The target in this talk is BtrW, a serine/threonine-protein kinase from bacteria; the stretch shown here may be one domain of a longer protein. The binder is a small designed protein of 68 residues.

Target sequence: MKELIIDATVENIEKVVEFVDEQLEKLECPMKAQMQIDIAIDELFGNIAHYAYKPEVGSAVVRVEVMENPLAVAVTFIDNGVPYDPLAAKDPDTTLSAEERQIGGLGIYMVKKSMDEISYEYQDGKNILKIRKNI

Starting binder sequence: MEPFEFYIDPDDAIVYAKTRIDKDGNTIVRIFVLDDDGDIDPYQYQLSPTEKATEETIVEIVRKVVLQ

The site on the target is built from helices and a loop, and it has three characters. There is an acidic patch, with E14, D38, D42 and E43. There is a greasy area, with I39, L106, M110 and V111. And there is a loop running from T94 to G105, where much of what is exposed is backbone. K32 adds a positive charge at one edge.

The binder met this site with four strands. In the starting model, K18 and R30 faced the target's acids, I14, Y16 and F32 covered greasy side chains, and D39 paired with K32. All the structures here are models, and whether a replacement helped, hurt or did nothing to binding was likewise computed, not measured in a laboratory.

Our opening step was a single replacement, I14→L, in strand 2. The old isoleucine touched T94, R101 and L106 on the target. The new design was predicted to bind much more tightly, and it became the current lead. L14 kept T94 and L106, gave up R101 and reached M110. Nearby, the side chain of Y7 gained a hydrogen bond to the backbone of L96. Leucine is as greasy as isoleucine but differently branched, so the likely gain was a better fit against L106 and M110.

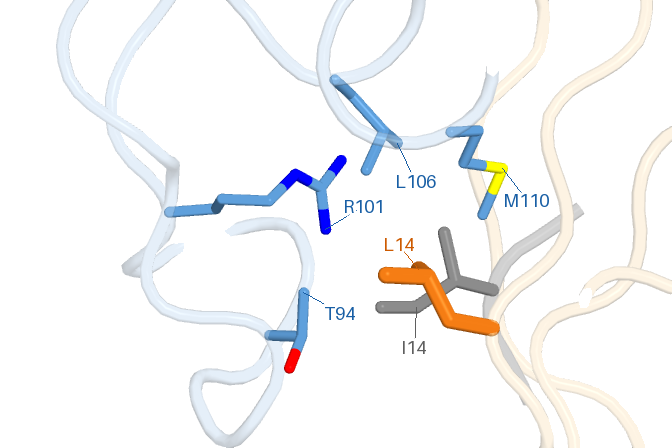
Close-up of I14→L, with the old side chain gray, the new one orange, and target residues T94, R101, L106 and M110 in blue. Dashes in these pictures mark polar contacts in a single prediction; the description keeps to bonds found in a majority of the models.

The next step joined L14→S + I40→H. L14 held the contacts just described. I40, in strand 4, touched M110, K113 and S114, while its backbone hydrogen-bonded to Q36. This pair was predicted to impair binding severely, and the current lead stayed. The model gave no placement reliable enough to read new contacts from. Both replacements put polar side chains where greasy ones had met M110, which probably hurt, though we can't divide the blame.

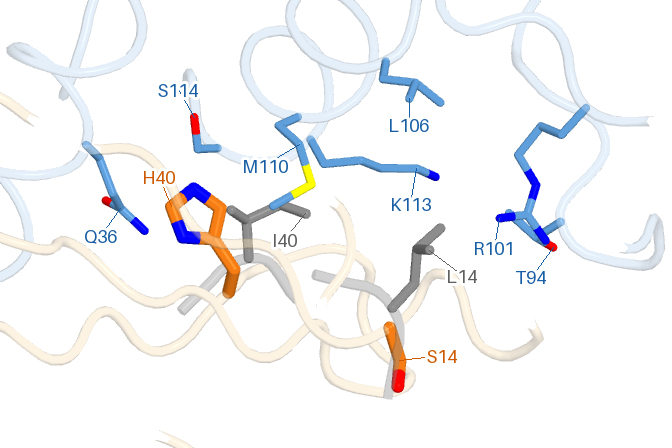
Close-up of L14→S and I40→H, with target residues Q36, T94, R101, L106, M110, K113 and S114.

Then came L14→Q + K18→R + I31→V. K18, in strand 2, made salt bridges to D42 and E43, and I31, in strand 3, only grazed I39. The trio came out behind in the prediction, so the lead was unchanged. R18 kept both salt bridges and V31 still grazed I39, but Q14 held on to L106 alone, and Y7 lost its hydrogen bond to L96. A polar glutamine is a poorer partner for this greasy spot, which may account for the loss, but the step doesn't isolate it.

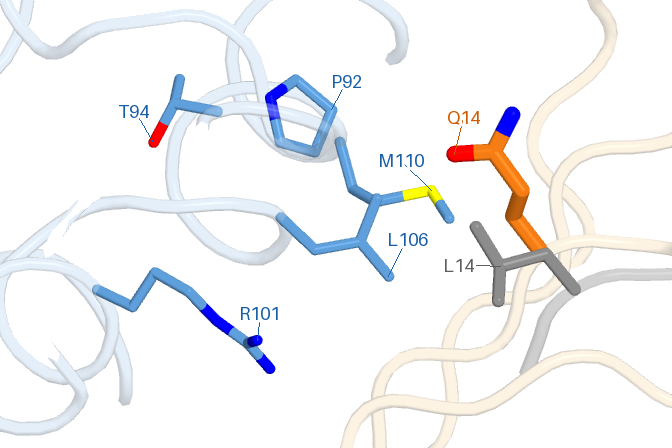
Close-up of L14→Q, with target residues P92, T94, R101, L106 and M110.

R30→M came alone. R30, in strand 3, made salt bridges to E14 and D42 and lay against V17 and I39. The methionine version was predicted to bind more weakly and was set aside. M30 still touched I39 and D42, but it could form no salt bridge, and the neighboring R20 lost its own salt bridge to D42. The likely reason is the missing positive charge opposite two acids.

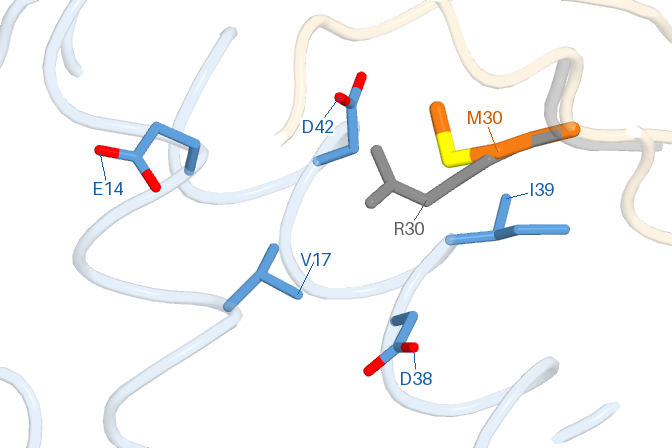
Close-up of R30→M, with target residues E14, V17, D38, I39 and D42.

The following step was I21→L + F32→L + I40→V, all greasy for greasy. I21, in strand 2, grazed E14. F32, in strand 3, covered Q36, I39, M110 and V111, and I40 held its usual place by M110. Taken together, the three were predicted to be harmless: binding came out about the same, and the current lead was kept. L32 held only I39 and M110, while V40 kept every contact, including the backbone hydrogen bond to Q36. Preserving the greasy character probably helped the set break even.

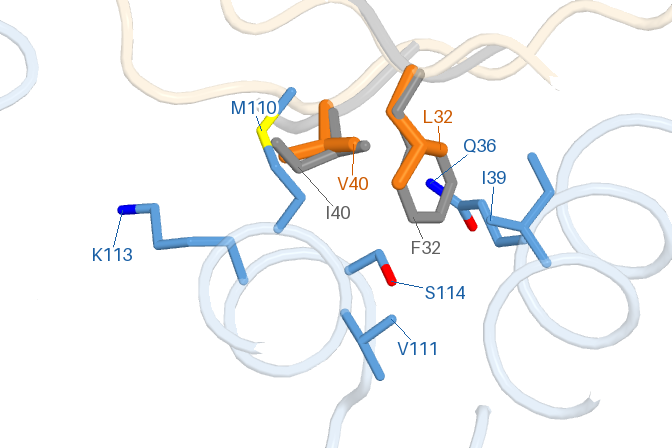
Close-up of F32→L and I40→V, with target residues Q36, I39, M110, V111, K113 and S114.

Next, Y7→G + F32→P. Y7, in strand 1, touched S97 and A98, and its side chain hydrogen-bonded to the backbone of T94 and L96. F32 was as before. This design was predicted to bind far more weakly, and it went no further. G7 merely grazed A98, P32 kept only I39 and M110, and K18 lost its salt bridge to D42. Two sizeable side chains had gone at once, a plausible cause, but the step can't say which mattered more.

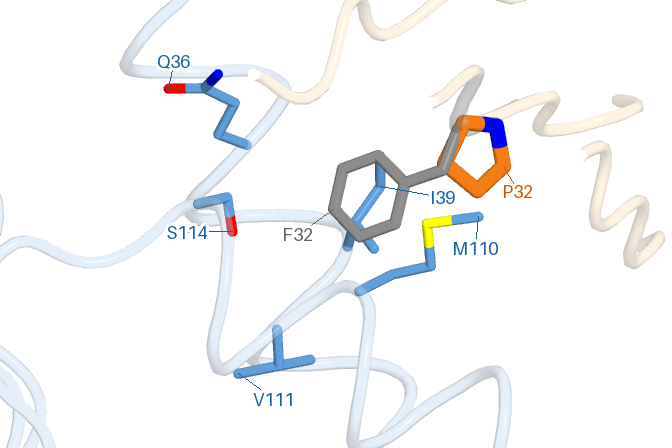
Close-up of F32→P, with target residues Q36, I39, M110, V111 and S114.

R20→K + F32→M followed. R20, in strand 2, touched E14 and D42 and made a salt bridge to D42. The pair was predicted to be very harmful, and the lead stood. K20 kept its positive charge but paired with E14 instead of D42, and R30 lost its salt bridge to E14. M32 touched I39 and M110, no longer Q36 or V111. Charge alone evidently didn't rescue the design; the flat aromatic ring lost at position 32 may be part of the reason.

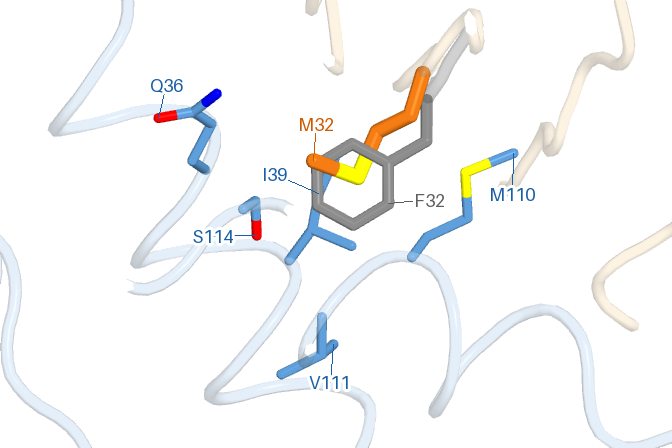
Close-up of F32→M, with target residues Q36, I39, M110, V111 and S114.

The next step paired E5→W + R20→H. E5, in strand 1, lay against L106, and R20 was in its acidic corner. The design came out behind in the prediction and was not carried forward. W5 made more contacts than the glutamate had, reaching A98, R101, I103 and L106. H20 touched I13 and E14 but made no salt bridge. Losing that charge pairing likely cost more than the tryptophan returned, though the two effects were never separated here.

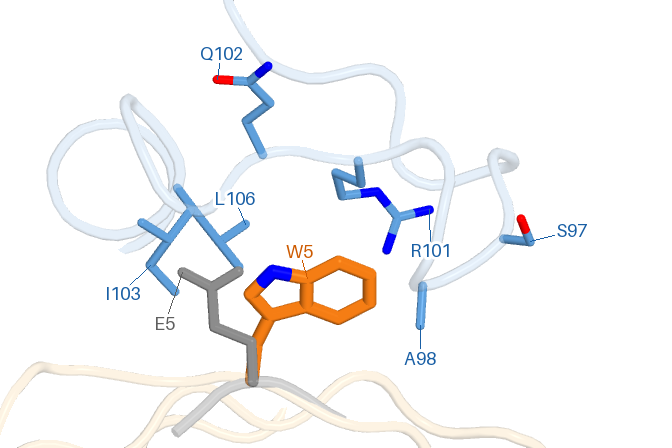
Close-up of E5→W, with target residues S97, A98, R101, Q102, I103 and L106.

L14→I + K18→N + Y43→D came next. The first of these restored the starting residue at position 14, K18 held its salt bridges to D42 and E43, and Y43, in strand 4, grazed M35. The prediction was much weaker binding, with no trustworthy placement of the binder, so the lead remained. Without a pose there are no new contacts to compare. Asparagine carries no charge to offer D42 and E43, which probably contributed.

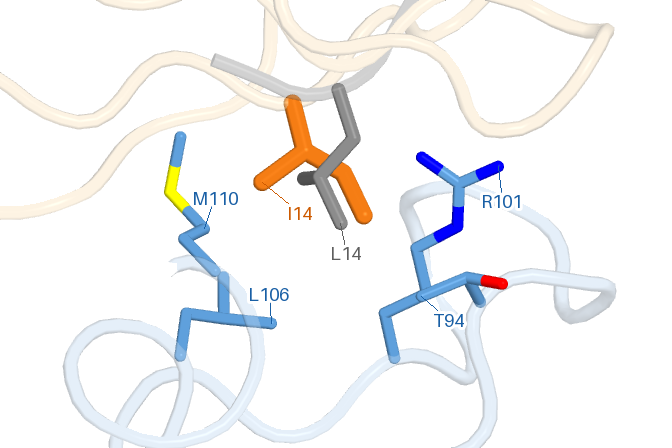
Close-up of L14→I, with target residues T94, R101, L106 and M110.

Then P3→E + Y7→V + K23→P. P3, at the start of strand 1, had no steady contact with the target. Y7 had its hydrogen bonds to the loop backbone, and K23, in a binder loop, touched the target's E18. This combination was predicted to improve binding, and it became the current lead. The contacts don't explain why. E3 sat near E43, acid beside acid; V7 only grazed S97 and A98, with no hydrogen bonds; P23 touched E14. Elsewhere R20 gained I13, and R30 gained a packing contact with D42. We can't say which replacement helped.

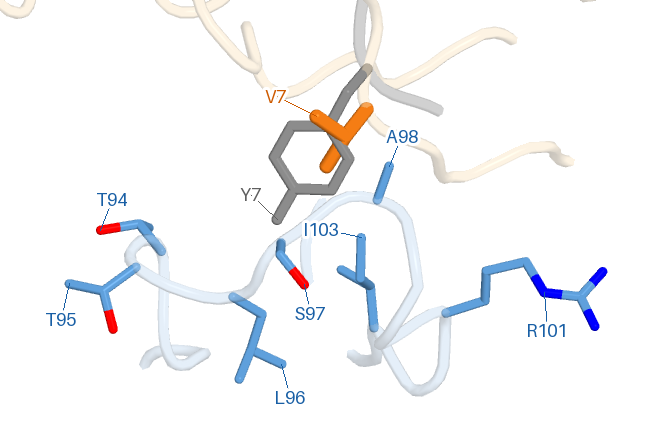
Close-up of Y7→V, with target residues T94, T95, L96, S97, A98, R101 and I103.

V15→F was a lone replacement in strand 2, where V15 grazed L106 and M110. It was predicted to bind far more weakly, and the lead held. Yet F15 grazed the same two residues, and the only loss listed elsewhere was R30's packing against D42. The contacts give little explanation. Phenylalanine is much bulkier than valine, so crowding is a reasonable guess, but only a guess.

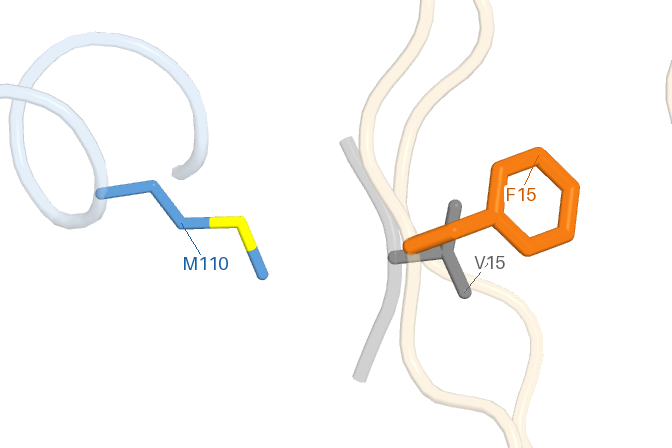
Close-up of V15→F, with target residue M110.

Another single replacement was E5→F. In the current lead, E5 touched I103 and L106, and its side chain hydrogen-bonded to the backbone of G104. With phenylalanine, predicted binding dropped sharply, and the lead was retained. F5 touched A98, R101 and L106, so it was hardly short of neighbors. What it couldn't do was replace the hydrogen bond to G104, and that is the likely reason for the loss.

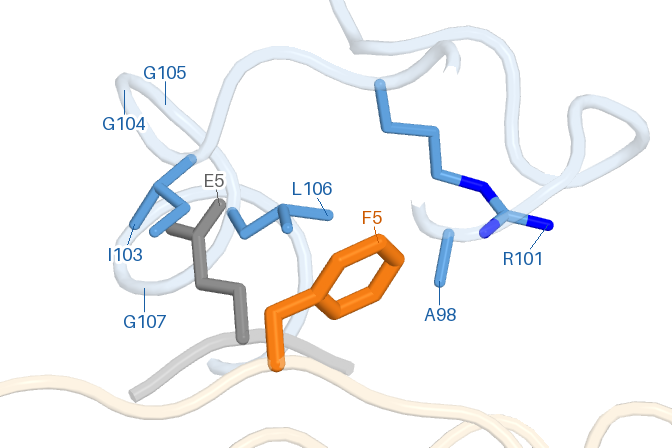
Close-up of E5→F, with target residues A98, R101, I103, G104, G105, L106 and G107.

Next up was V15→A + V33→T + I40→V. V15 grazed L106 and M110, V33, in strand 3, had no steady contact, and I40 kept its place beside M110, K113 and S114. The trio was predicted to impair binding, so nothing was carried over. A15 grazed the same residues, T33 now grazed M110, and V40 lost K113 but kept its backbone hydrogen bond to Q36. Smaller or more polar side chains may have thinned the greasy packing, but no single replacement can be blamed.

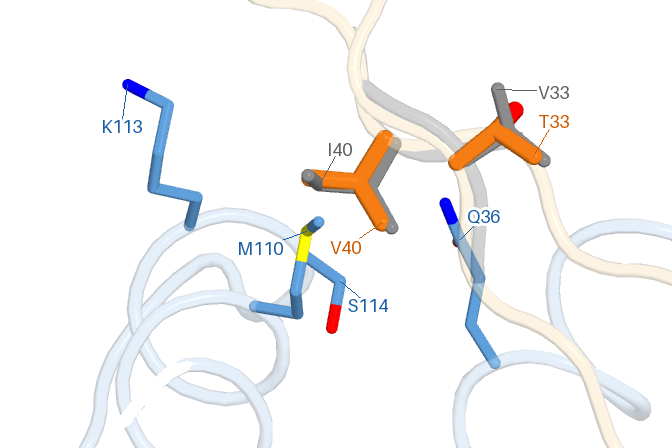
Close-up of V33→T and I40→V, with target residues Q36, M110, K113 and S114.

D9→R + D22→L came together. D9, in a binder loop, had no steady contact with the target, and D22, in strand 2, grazed E14. The pair came out ahead in the prediction and became the new current lead. R9 now grazed S97 and A98, and L22 settled against E14, while R20 lost its packing contact there. Each replacement removed a negative charge, and D22 had been close to a target acid, so less repulsion is a fair inference. Their shares weren't separated.

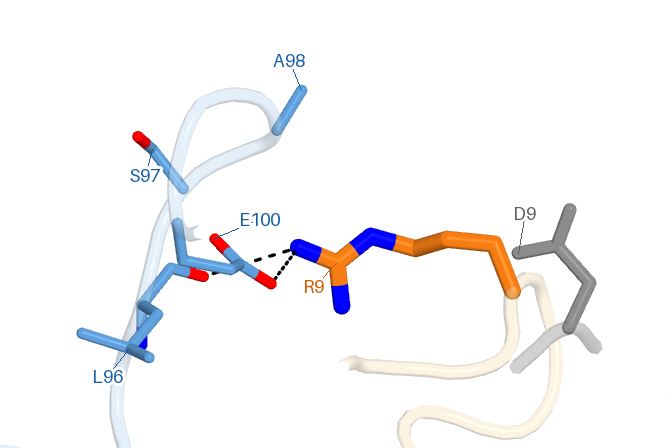
Close-up of D9→R, with target residues L96, S97, A98 and E100.

R20→W was tried alone. In the current lead, R20 touched V10 and I13 and made salt bridges to E14 and D42. The tryptophan was predicted to be very harmful, and the lead stayed put. W20 touched I13 and D42 and formed a hydrogen bond to E14, but both salt bridges were gone, and K18 lost its own to D42. A large aromatic side chain has no positive charge to answer those acids, which is probably why it failed.

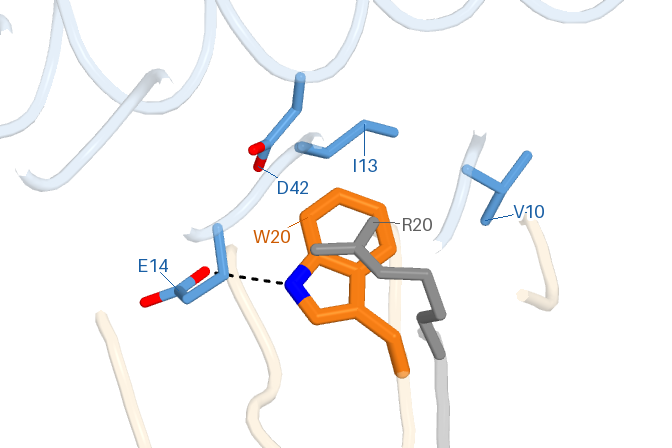
Close-up of R20→W, with target residues V10, I13, E14 and D42.

The next step was F6→Q + I40→M + P42→S. F6, in strand 1, had no steady contact with the target. I40 was placed as before, and P42, in strand 4, touched K32, M35 and Q36. Predicted binding was far weaker, and the lead was unchanged. M40's backbone hydrogen bond moved from Q36 to K32, and S42 lost K32. Farther away, E5 lost its hydrogen bond to G104 and came near E43. That like charge may have added to the damage, but the three replacements can't be untangled.

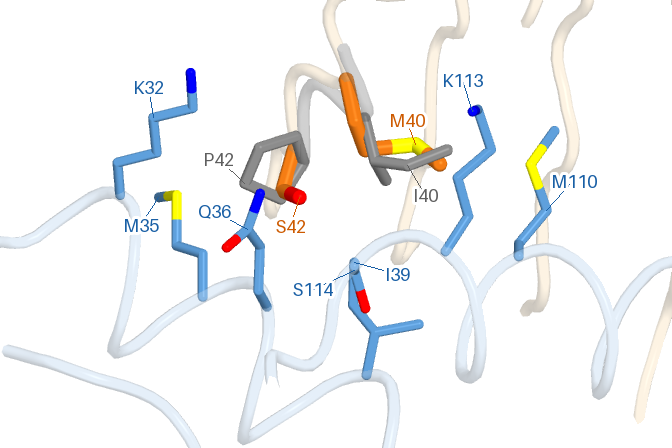
Close-up of I40→M and P42→S, with target residues K32, M35, Q36, I39, M110, K113 and S114.

Then E5→W + L14→R + D41→E. E5 had its hydrogen bond to G104, L14 touched T94, L106 and M110, and D41, in strand 4, made a salt bridge to K32. Together they were predicted to weaken binding greatly, and the current lead was kept. E41 preserved the salt bridge. W5 took over T94, L106 and M110, while R14's side chain hydrogen-bonded to the backbone of T94, T95 and L96. Those new bonds evidently didn't compensate; putting a charge in a greasy spot is a likely part of the problem.

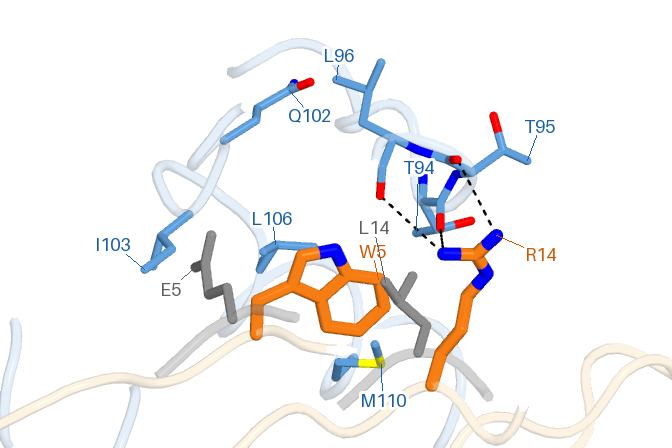
Close-up of E5→W and L14→R, with target residues T94, T95, L96, Q102, I103, L106 and M110.

That left the lead from D9→R + D22→L as the best design overall. It also carried I14→L, P3→E, Y7→V and K23→P, and it was predicted to bind far more tightly than the starting design.

Best design sequence: MEEFEFVIRPDDALVYAKTRILPDGNTIVRIFVLDDDGDIDPYQYQLSPTEKATEETIVEIVRKVVLQ

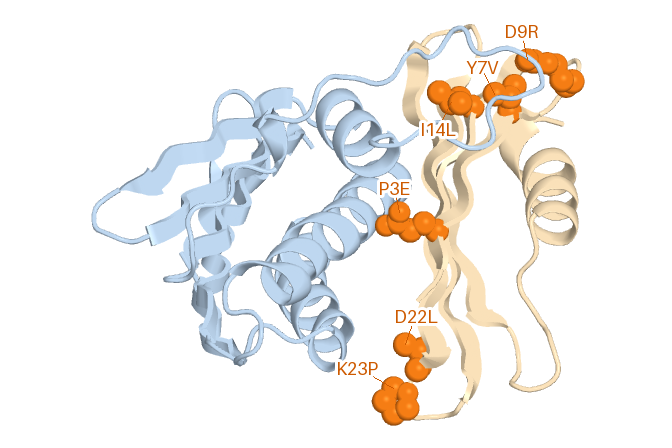
The whole final complex, with the target pale blue, the binder pale orange, and side chains that differ from the start shown as orange spheres.

So what does this target want from a binder, as far as the predictions go? At position 14 they favor leucine, against T94, L106 and M110. Its gain over isoleucine was seen in isolation; serine, glutamine and arginine appeared only within losing combinations.

Facing E14 and D42, they favor arginine at 20 and 30. Replacing either one alone with an uncharged side chain was harmful, and lysine at 20 did not rescue its pair. K18 suits D42 and E43, though its replacements were never tested alone.

At position 5, they favor glutamate, whose side chain can bond to the backbone of G104. Phenylalanine alone was very harmful, and tryptophan appeared in two losing combinations despite its many contacts. Position 15 favors valine over phenylalanine; alanine there remains unresolved.

Position 32 wants a greasy side chain over I39 and M110. Phenylalanine is the safe choice, and leucine was tolerated in one combination. Position 40 wants something similar beside M110, with its backbone bonded to Q36; valine was harmless in one set but part of a weaker one later. D39 and D41 offer negative charge to K32, a sensible pairing that these steps never truly tested.

What to avoid is losing positive charge opposite the acids, placing polar or charged groups at position 14, and judging a replacement by its number of contacts. Removing negative charge at 9 and 22 looks favorable as a pair. The benefit that came with E3, V7 and P23 is still unexplained, so those three are better kept together than turned into rules.